# Side-chain replacements in a minibinder against protoporphyrinogen IX dehydrogenase

The target is protoporphyrinogen IX dehydrogenase [quinone] from Escherichia coli O157:H7.

Target sequence: MKTLILFSTRDGQTREIASYLASELKELGIQADVANVHRIEEPQWENYDRVVIGASIRYGHYHSAFQEFVKKHATRLNSMPSAFYSVNLVARKPEKRTPQTNSYARKFLMNSQWRPDRCAVIAGALRYPRYRWYDRFMIKLIMKMSGGETDTRKEVVYTDWEQVANFAREIAHLTDKPTLK

Starting binder: MTRVEFIAKNIKKSFYELMALEHDPESGLSDSDASELLTRMARIMDDARKNGILTEEDFEDFLDQD

This is the structural model for those sequences.
């Protein structure tokens, strides 16, 4: 049985984290498939005994395709071991790496029918060269106003890869959920 | 909520709506019009920062919604 890792990304960091998780699980003897949640309607659920979904926030929102996927599949997701990771820049600050300090992640989980067994908030990356011009303009402005990185030639990765490796171990040790009676 | 908090919320809402419009391929928005709207939004946000309506933490929230 395999682990399914779905990602929702705008600039690639959530996918990079998914790939890293898959590599860590493989070192633990667990095969994983990585897929873009925006391109999948119906997973072949019978092939998987665990599911991980990662999503990034941009301008106040998780991508609508991610939200619709979770809404459509909540019953299936709740019937199996599952984990969620949110990717955001504020988590570059170690004290901000919990679901309790991320009001939108907390709100998403409170409003969702999906109840993942594990949740993580993981620092993302600034990827200025990959942004569309209007995102690059506005992100630079916001970073200037908040004292962050403004050199639009740079990519800065804030991801704590030890945190990601620890999360992979948590995923590897998930137990099967009881069936809903 | 305070008057300052109310104004801050409306600026954030306007920012999110503008960025949604900028990402909408069906909007018909030219690059010139998009640039003009972004510049006006940037001026509003900077004025709000200078007047204490938006804080550094508010700007962090704009990016990530954390």
């Amino acid at each position: 049985m395999k682990t399914l890792i779905l990602f929702s990304t705008r600039d690639g960091q959530t996918r990079e984290i998914a790939s890293y998780l898959a590599s860590e699980l493989k070192e633990l003897g667990i095969q994983a498939d990585v897929a873009n949640v925006h391109r999948i309607e119906e997973p072949q659920w019978e092939n998987y005994d665990r599911v991980v979904i990662g999503a990034s926030i941009r301008y106040g929102h998780y991508h609508s395709a991610f939200q619709e996927f979770v809404k459509k599949h909540a019953t299936r997701l709740n019937s199996m071991p599952s984990a969620f990771y949110s990717v955001n820049l504020v988590a570059r600050k170690p004290e901000k790496r919990t679901p309790q300090t991320n009001s939108y992640a907390r709100k998403f989980l409170m409003n969702s029918q999906w109840r993942p067994d594990r949740c993580a908030v993981i620092a993302g990356a600034l990827r200025y060269p990959r942004y569309r011009w209007y995102d690059r303009f506005m992100i630079k402005l916001i970073m200037k106003m908040s004292g962050g990185e403004t050199d639009t030639r740079k990519e800065v990765v804030y991801t704590d890869w030890e945190q990601v490796a620890n999360f992979a171990r948590e995923i590897a040790h998930l137990t099967d959920k009881p069936t809903l009676k | 909520m305070t008057r300052v908090e109310f104004i801050a919320k409306n600026i954030k809402k306007s920012f999110y709506e503008l960025m949604a419009l900028e990402h909408d391929p069906e909007s018909g928005l030219s690059d010139s019009d998009a640039s003009e709207l972004l510049t006006r939004m940037a001026r509003i946000m900077d004025d709000a920062r200078k007047n204490g309506i938006l804080t550094e933490e508010d700007f962090e929230d704009f990016l990530d919604q954390d």

All structures and binding outcomes here are computed predictions, not laboratory measurements.

1. A42D, in the binder's second helix, is computed to be strongly unfavorable. The alanine rests against target F137 and L141, and with aspartate the binder can no longer be placed reliably. Burying a charge between oily side chains is the likely cost. The starting binder remains the parent, the best design so far, from which each mutant is made.

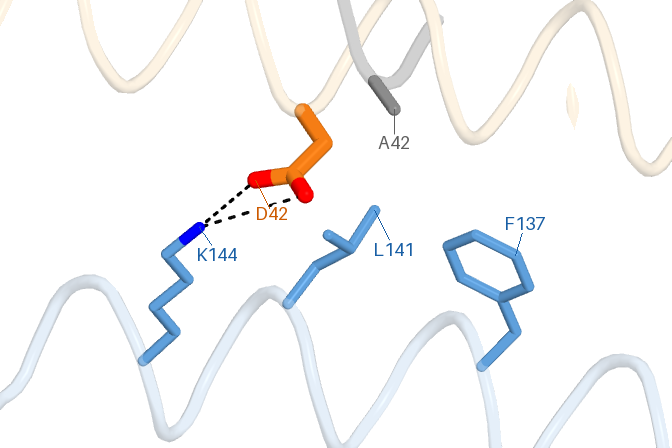
A42D beside target F137, L141 and K144, with the old side chain in gray, the new one in orange and target residues in blue. These views use one predicted model apiece and draw its polar contacts as dashes; only those that persist from model to model count as bonds in the text.

2. With Y16E/Q65S/D66F, the modelled interface deteriorates sharply. In the first helix, Y16 lies against target Y59, whereas glutamate finds no lasting partner. In the tail, S65 hydrogen-bonds to target Y104 and F66 reaches target M138 and I142. The binder shifts, and its F15 and M19 lose contacts with that same patch, suggesting that the new ring competes with them.

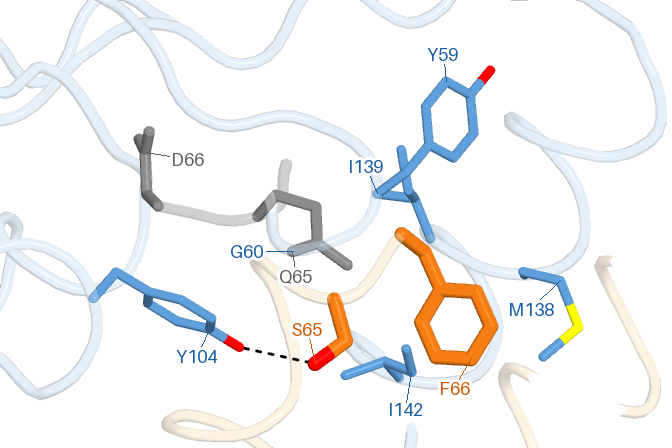
D66F and Q65S near target Y59, Y104, M138 and I142, with the old binder overlaid on the new pose.

3. The tail replacement D64P is computed to be unfavorable. Aspartate's hydrogen bond to the backbone of target V90 gives way to proline packing against target R58 and I139. Farther off, the second helix loses contacts with target W133 and F137, so the stiffer tail may seat the helices less well.

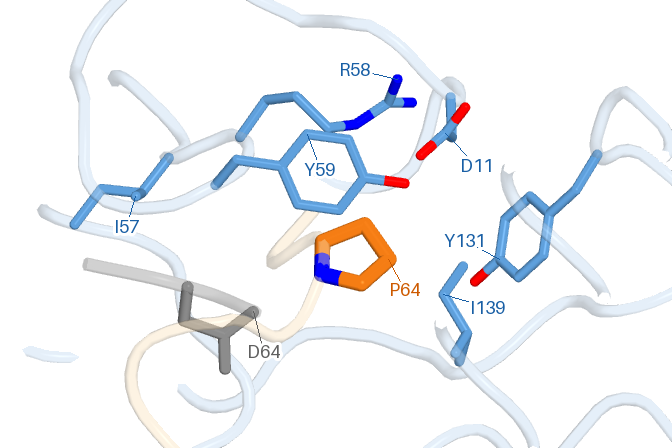
D64P near target R58, Y59 and I139, with the old binder overlaid on the new pose.

4. F62M/L63D/D64P, where the third helix runs into the tail, improves the modelled interface greatly. F62 and L63 both leaned on target I142. Now the backbone of M62 bonds to target Y104, and D63 hydrogen-bonds to the backbone of target L89 and V90, a natural role for a carboxylate. P64 takes over the contact with target I142 and also meets Y59, L89 and I139. Since proline alone was unfavorable, the gain appears to need one or both neighboring replacements. This mutant becomes the parent.

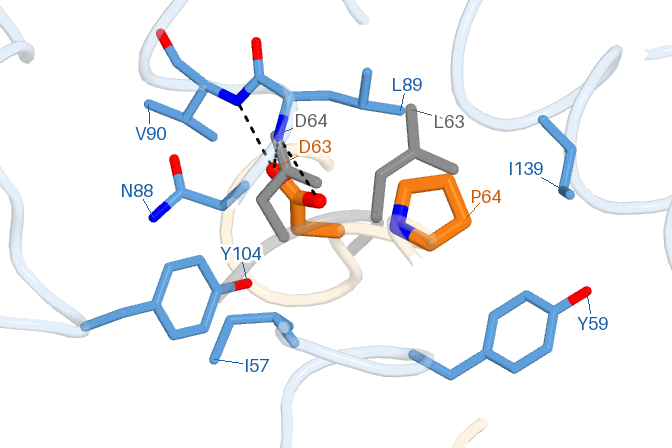
L63D and D64P among target Y59, L89, V90, Y104 and I139.

5. The modelled interface deteriorates with H23E/D63L/Q65S. Leucine returns to target I142 and M143, but its side chain cannot make aspartate's hydrogen bonds. In the first helix, E23 gains a salt bridge to target R10 while putting negative charge near target D135, the histidine's former partner. S65 bonds to target I57 and V87 instead of A125. Any of the three could contribute.

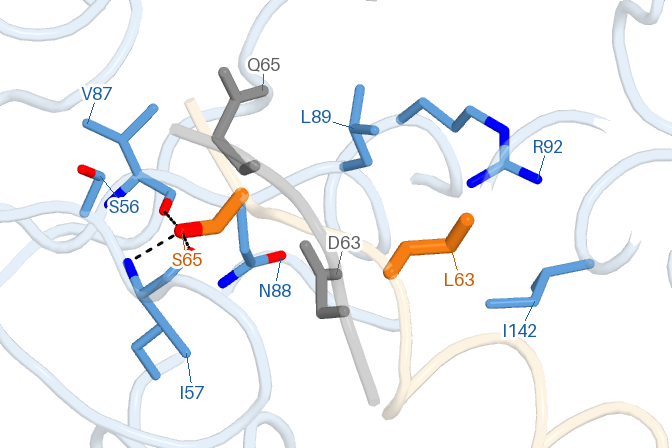
Q65S and D63L near target I57, V87, N88, L89 and I142.

6. N10K/Y16F, both in the first helix, leaves the modelled interface essentially unchanged. Neither residue at position 10 engages the target consistently. Phenylalanine keeps tyrosine's contacts with target Y59 and H61, so the hydroxyl looks dispensable. The parent is retained.

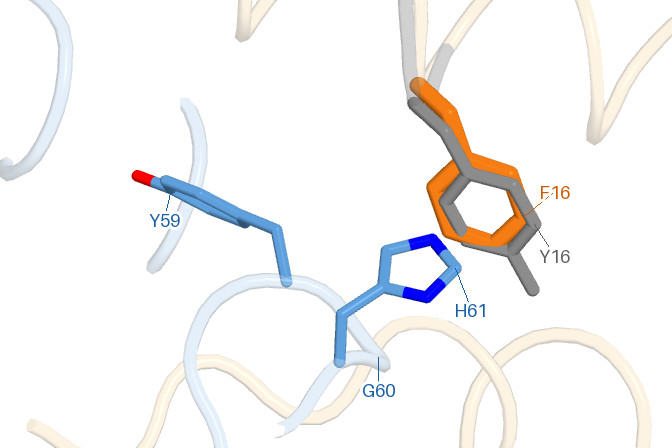
Y16F beside target Y59, G60 and H61.

7. Y16F/H23Q/E60D is computed to be about neutral and is not carried forward. F16 again preserves the ring contacts, while Q23 stays on target Y59 but lets go of Y134 and D135. In the third helix, the shorter D60 keeps the salt bridge to target K93 and loses the one to K96. These losses seem tolerable, or are offset by gains elsewhere.

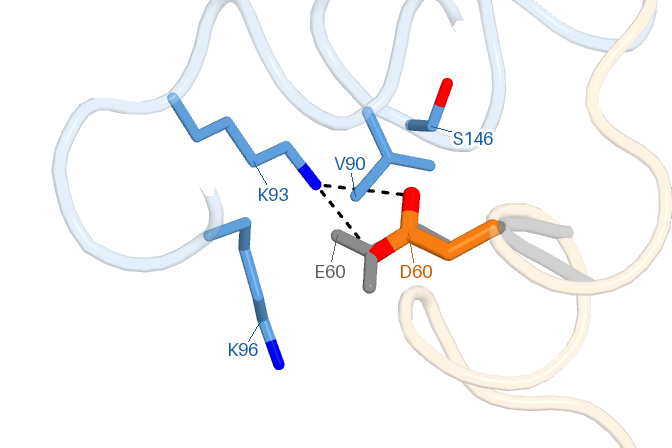
E60D near target V90, K93, K96 and S146.

8. Y16K/E60V is computed to be highly unfavorable, and no reliable binding arrangement emerges. Lysine removes the ring that lay against target Y59 and H61, and valine removes the charge that paired with target K93 and K96. Either loss could matter, and this mutant cannot separate them.

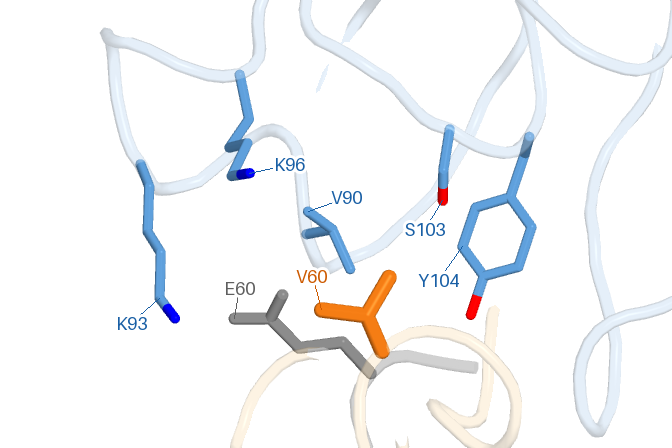
E60V near target V90, K93, K96 and Y104.

9. With E22V, in the first helix, the modelled interface improves slightly. Glutamate only grazed target Y134, whereas valine settles against it, and binder D31 gains contact with target W133. A compact nonpolar side chain probably suits the aromatic surface better than a charged one. V22 joins the parent.

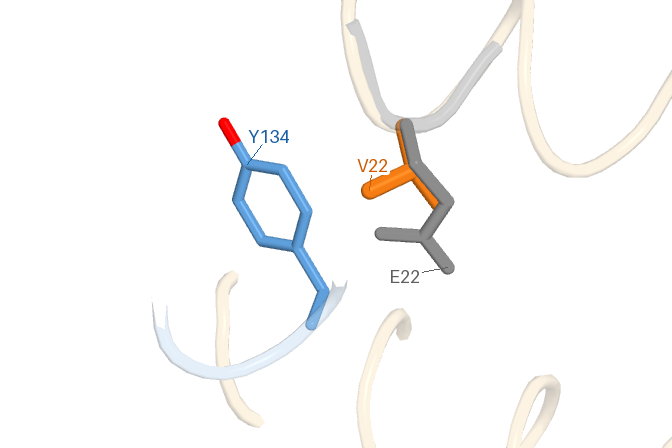
E22V beside target Y134.

10. Y16F/Q65G makes little difference to the modelled interface, and the parent stands. F16 holds the same partners as tyrosine. Glycine gives up glutamine's packing on target V87, N88, L89 and G124 and its bond to A125. New contacts from binder D66 to target G12 and Q13 may compensate.

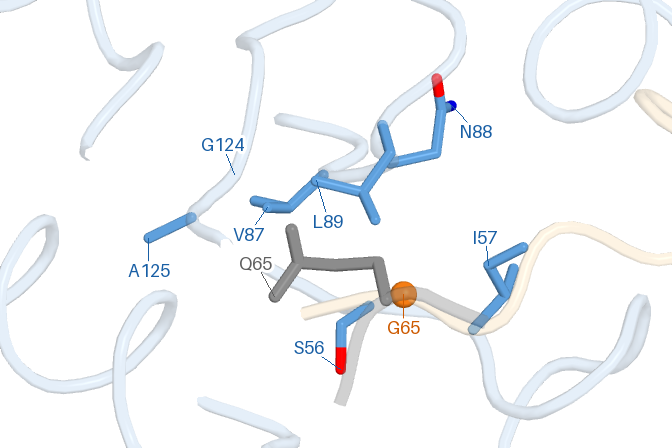
Q65G near target V87, N88, L89, G124 and A125.

11. The modelled interface deteriorates severely with M62N/Q65W. N62 keeps the backbone hydrogen bond to target Y104. Tryptophan, however, leaves glutamine's site by target V87 and G124 for one that includes R58, Y59 and I139, and binder F15 and Y16 both lose target Y59. The bulky ring may be displacing the first helix, though a contribution from N62 cannot be excluded.

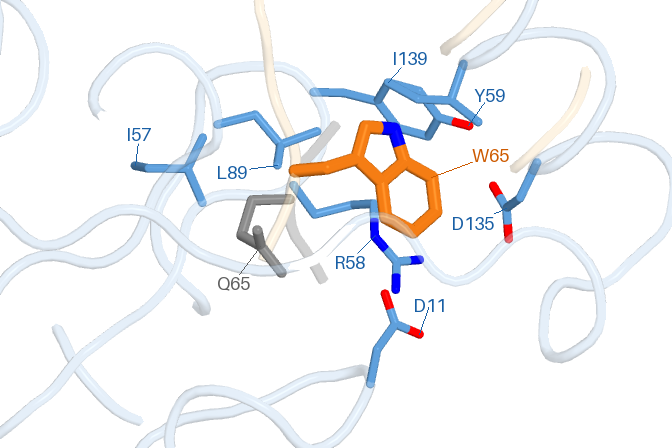
Q65W among target D11, R58, Y59, L89, D135 and I139.

12. H23D/S35E/P64S is computed to be unfavorable. D23 keeps target Y134 but loses R58, Y59 and D135, while E35, in the second helix, still touches target W133. Serine abandons proline's hydrophobic contacts, and binder residues 60 and 62 lose their backbone bonds to target Y104. Both a looser tail and an acid at position 23 are plausible causes.

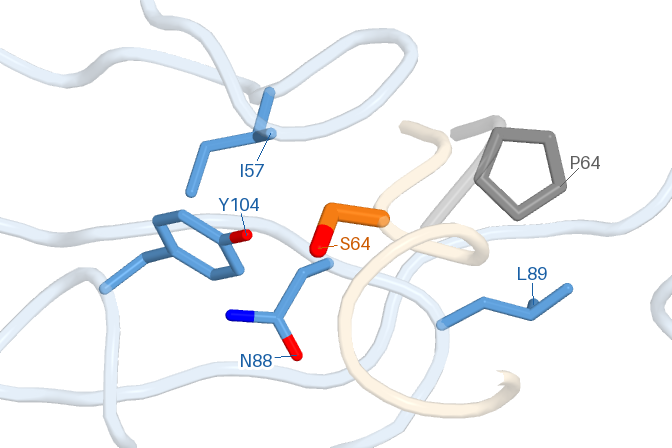
P64S near target I57, N88, L89 and Y104, with the old binder overlaid on the new pose.

13. L38F/A42W/M45Y, all on the second helix, is computed to be very unfavorable, leaving the binder without a dependable placement. The original side chains fit against a hydrophobic stretch made of target W133, Y134, F137, M138 and L141. Aromatic rings suit that chemistry in principle, but together these are probably too large.

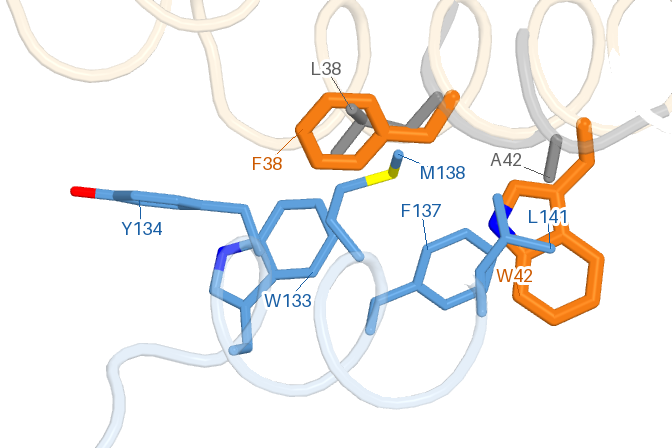
L38F and A42W against target W133, Y134, F137, M138 and L141.

14. On its own, E60D is computed to be roughly neutral and is not kept. Aspartate retains glutamate's contacts with target V90, K93 and Y104. It loses the salt bridge to target K96, but binder E57 picks that lysine up, which may explain why the shorter acid serves equally well.

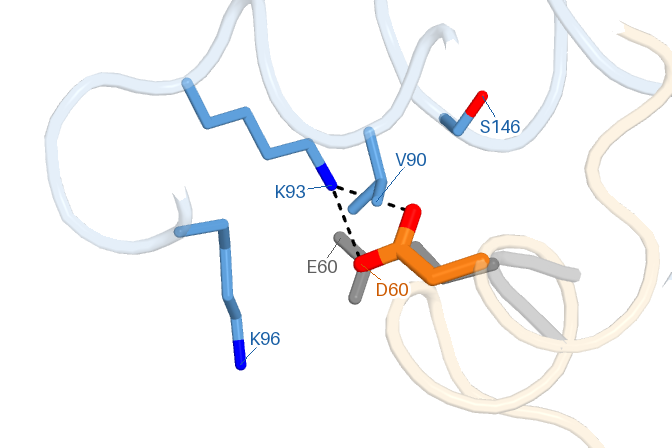
E60D beside target V90, K93 and K96.

15. With M19Y/E60L, the modelled interface deteriorates markedly. In the first helix, Y19 keeps methionine's contacts with target Y59 and M138 and adds hydrogen bonds to Y59 and D135. L60 touches target K93 but cannot form glutamate's salt bridges. The binder shifts, pulling its F15 and Y16 off target Y59. Extra bulk, lost charge or both may be responsible.

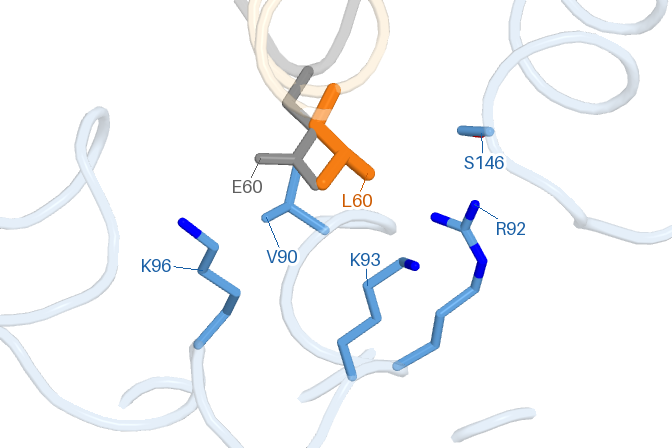
E60L near target V90, K93, K96 and S146.

16. L38D/D63P is computed to be strongly unfavorable. D38 loses leucine's contacts with target W133 and F137 and brings a like charge close to target D135. P63 stays near target V90 and Y104 but makes none of aspartate's hydrogen bonds, having neither a carboxylate nor a backbone NH. The helix and the tail probably both suffer.

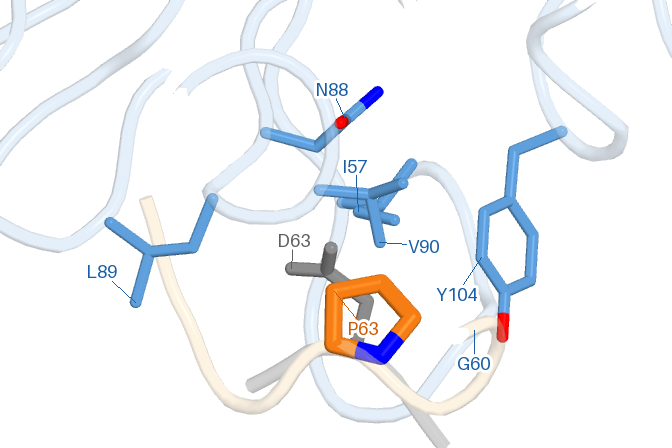
D63P among target I57, N88, L89, V90 and Y104.

17. A34I/E60D improves the modelled interface slightly. In the second helix, alanine touched only target W133, while the larger isoleucine also reaches Y134. D60 again keeps target K93 and gives up K96. Because E60D alone was neutral in this same parent, the added hydrophobic packing is the likelier source of the gain. Both replacements are kept.

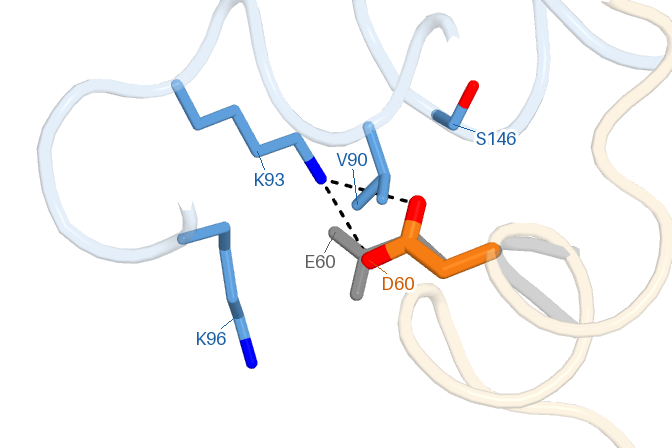
E60D with target V90, K93, K96 and S146.

This last mutant is the best overall. It carries E22V/A34I/E60D/F62M/L63D/D64P, and its interface is confidently modelled and computed to be far more favorable than the starting binder's.

Final binder: MTRVEFIAKNIKKSFYELMALVHDPESGLSDSDISELLTRMARIMDDARKNGILTEEDFDDMDPQD

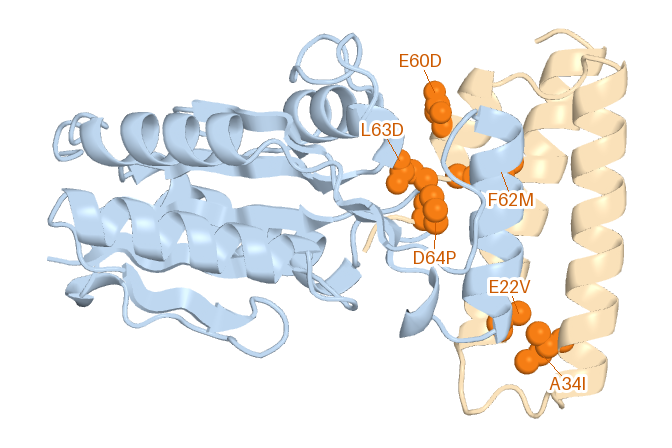
The final complex, with the target in pale blue, the binder in pale orange and side chains that differ from the start as orange spheres.

Against this target, the predictions favor a closely fitted hydrophobic face over the helical stretch from target W133 to M145. Binder F15, M19, L38, A42, M45 and F59 supply it, with small gains from valine at 22 and probably isoleucine at 34. Position 16 appears to want a ring, either tyrosine or phenylalanine, against target Y59 and H61. At 60, either acid pairs with target K93.

The largest predicted gain comes from binder M62, D63 and P64 together, with aspartate bonding to the target backbone at L89 and V90 and proline packing against target Y59, L89, I139 and I142.

The predictions argue against aspartate at binder position 42, and against proline at 64 with its original neighbors. Less certainly, because these replacements came in combinations, they also disfavor acids at 23 or 38, charges at 16, nonpolar residues at 60, loss of D63 or P64 once the trio is in place, and bulky rings at 19, 65, 66 or clustered along the second helix.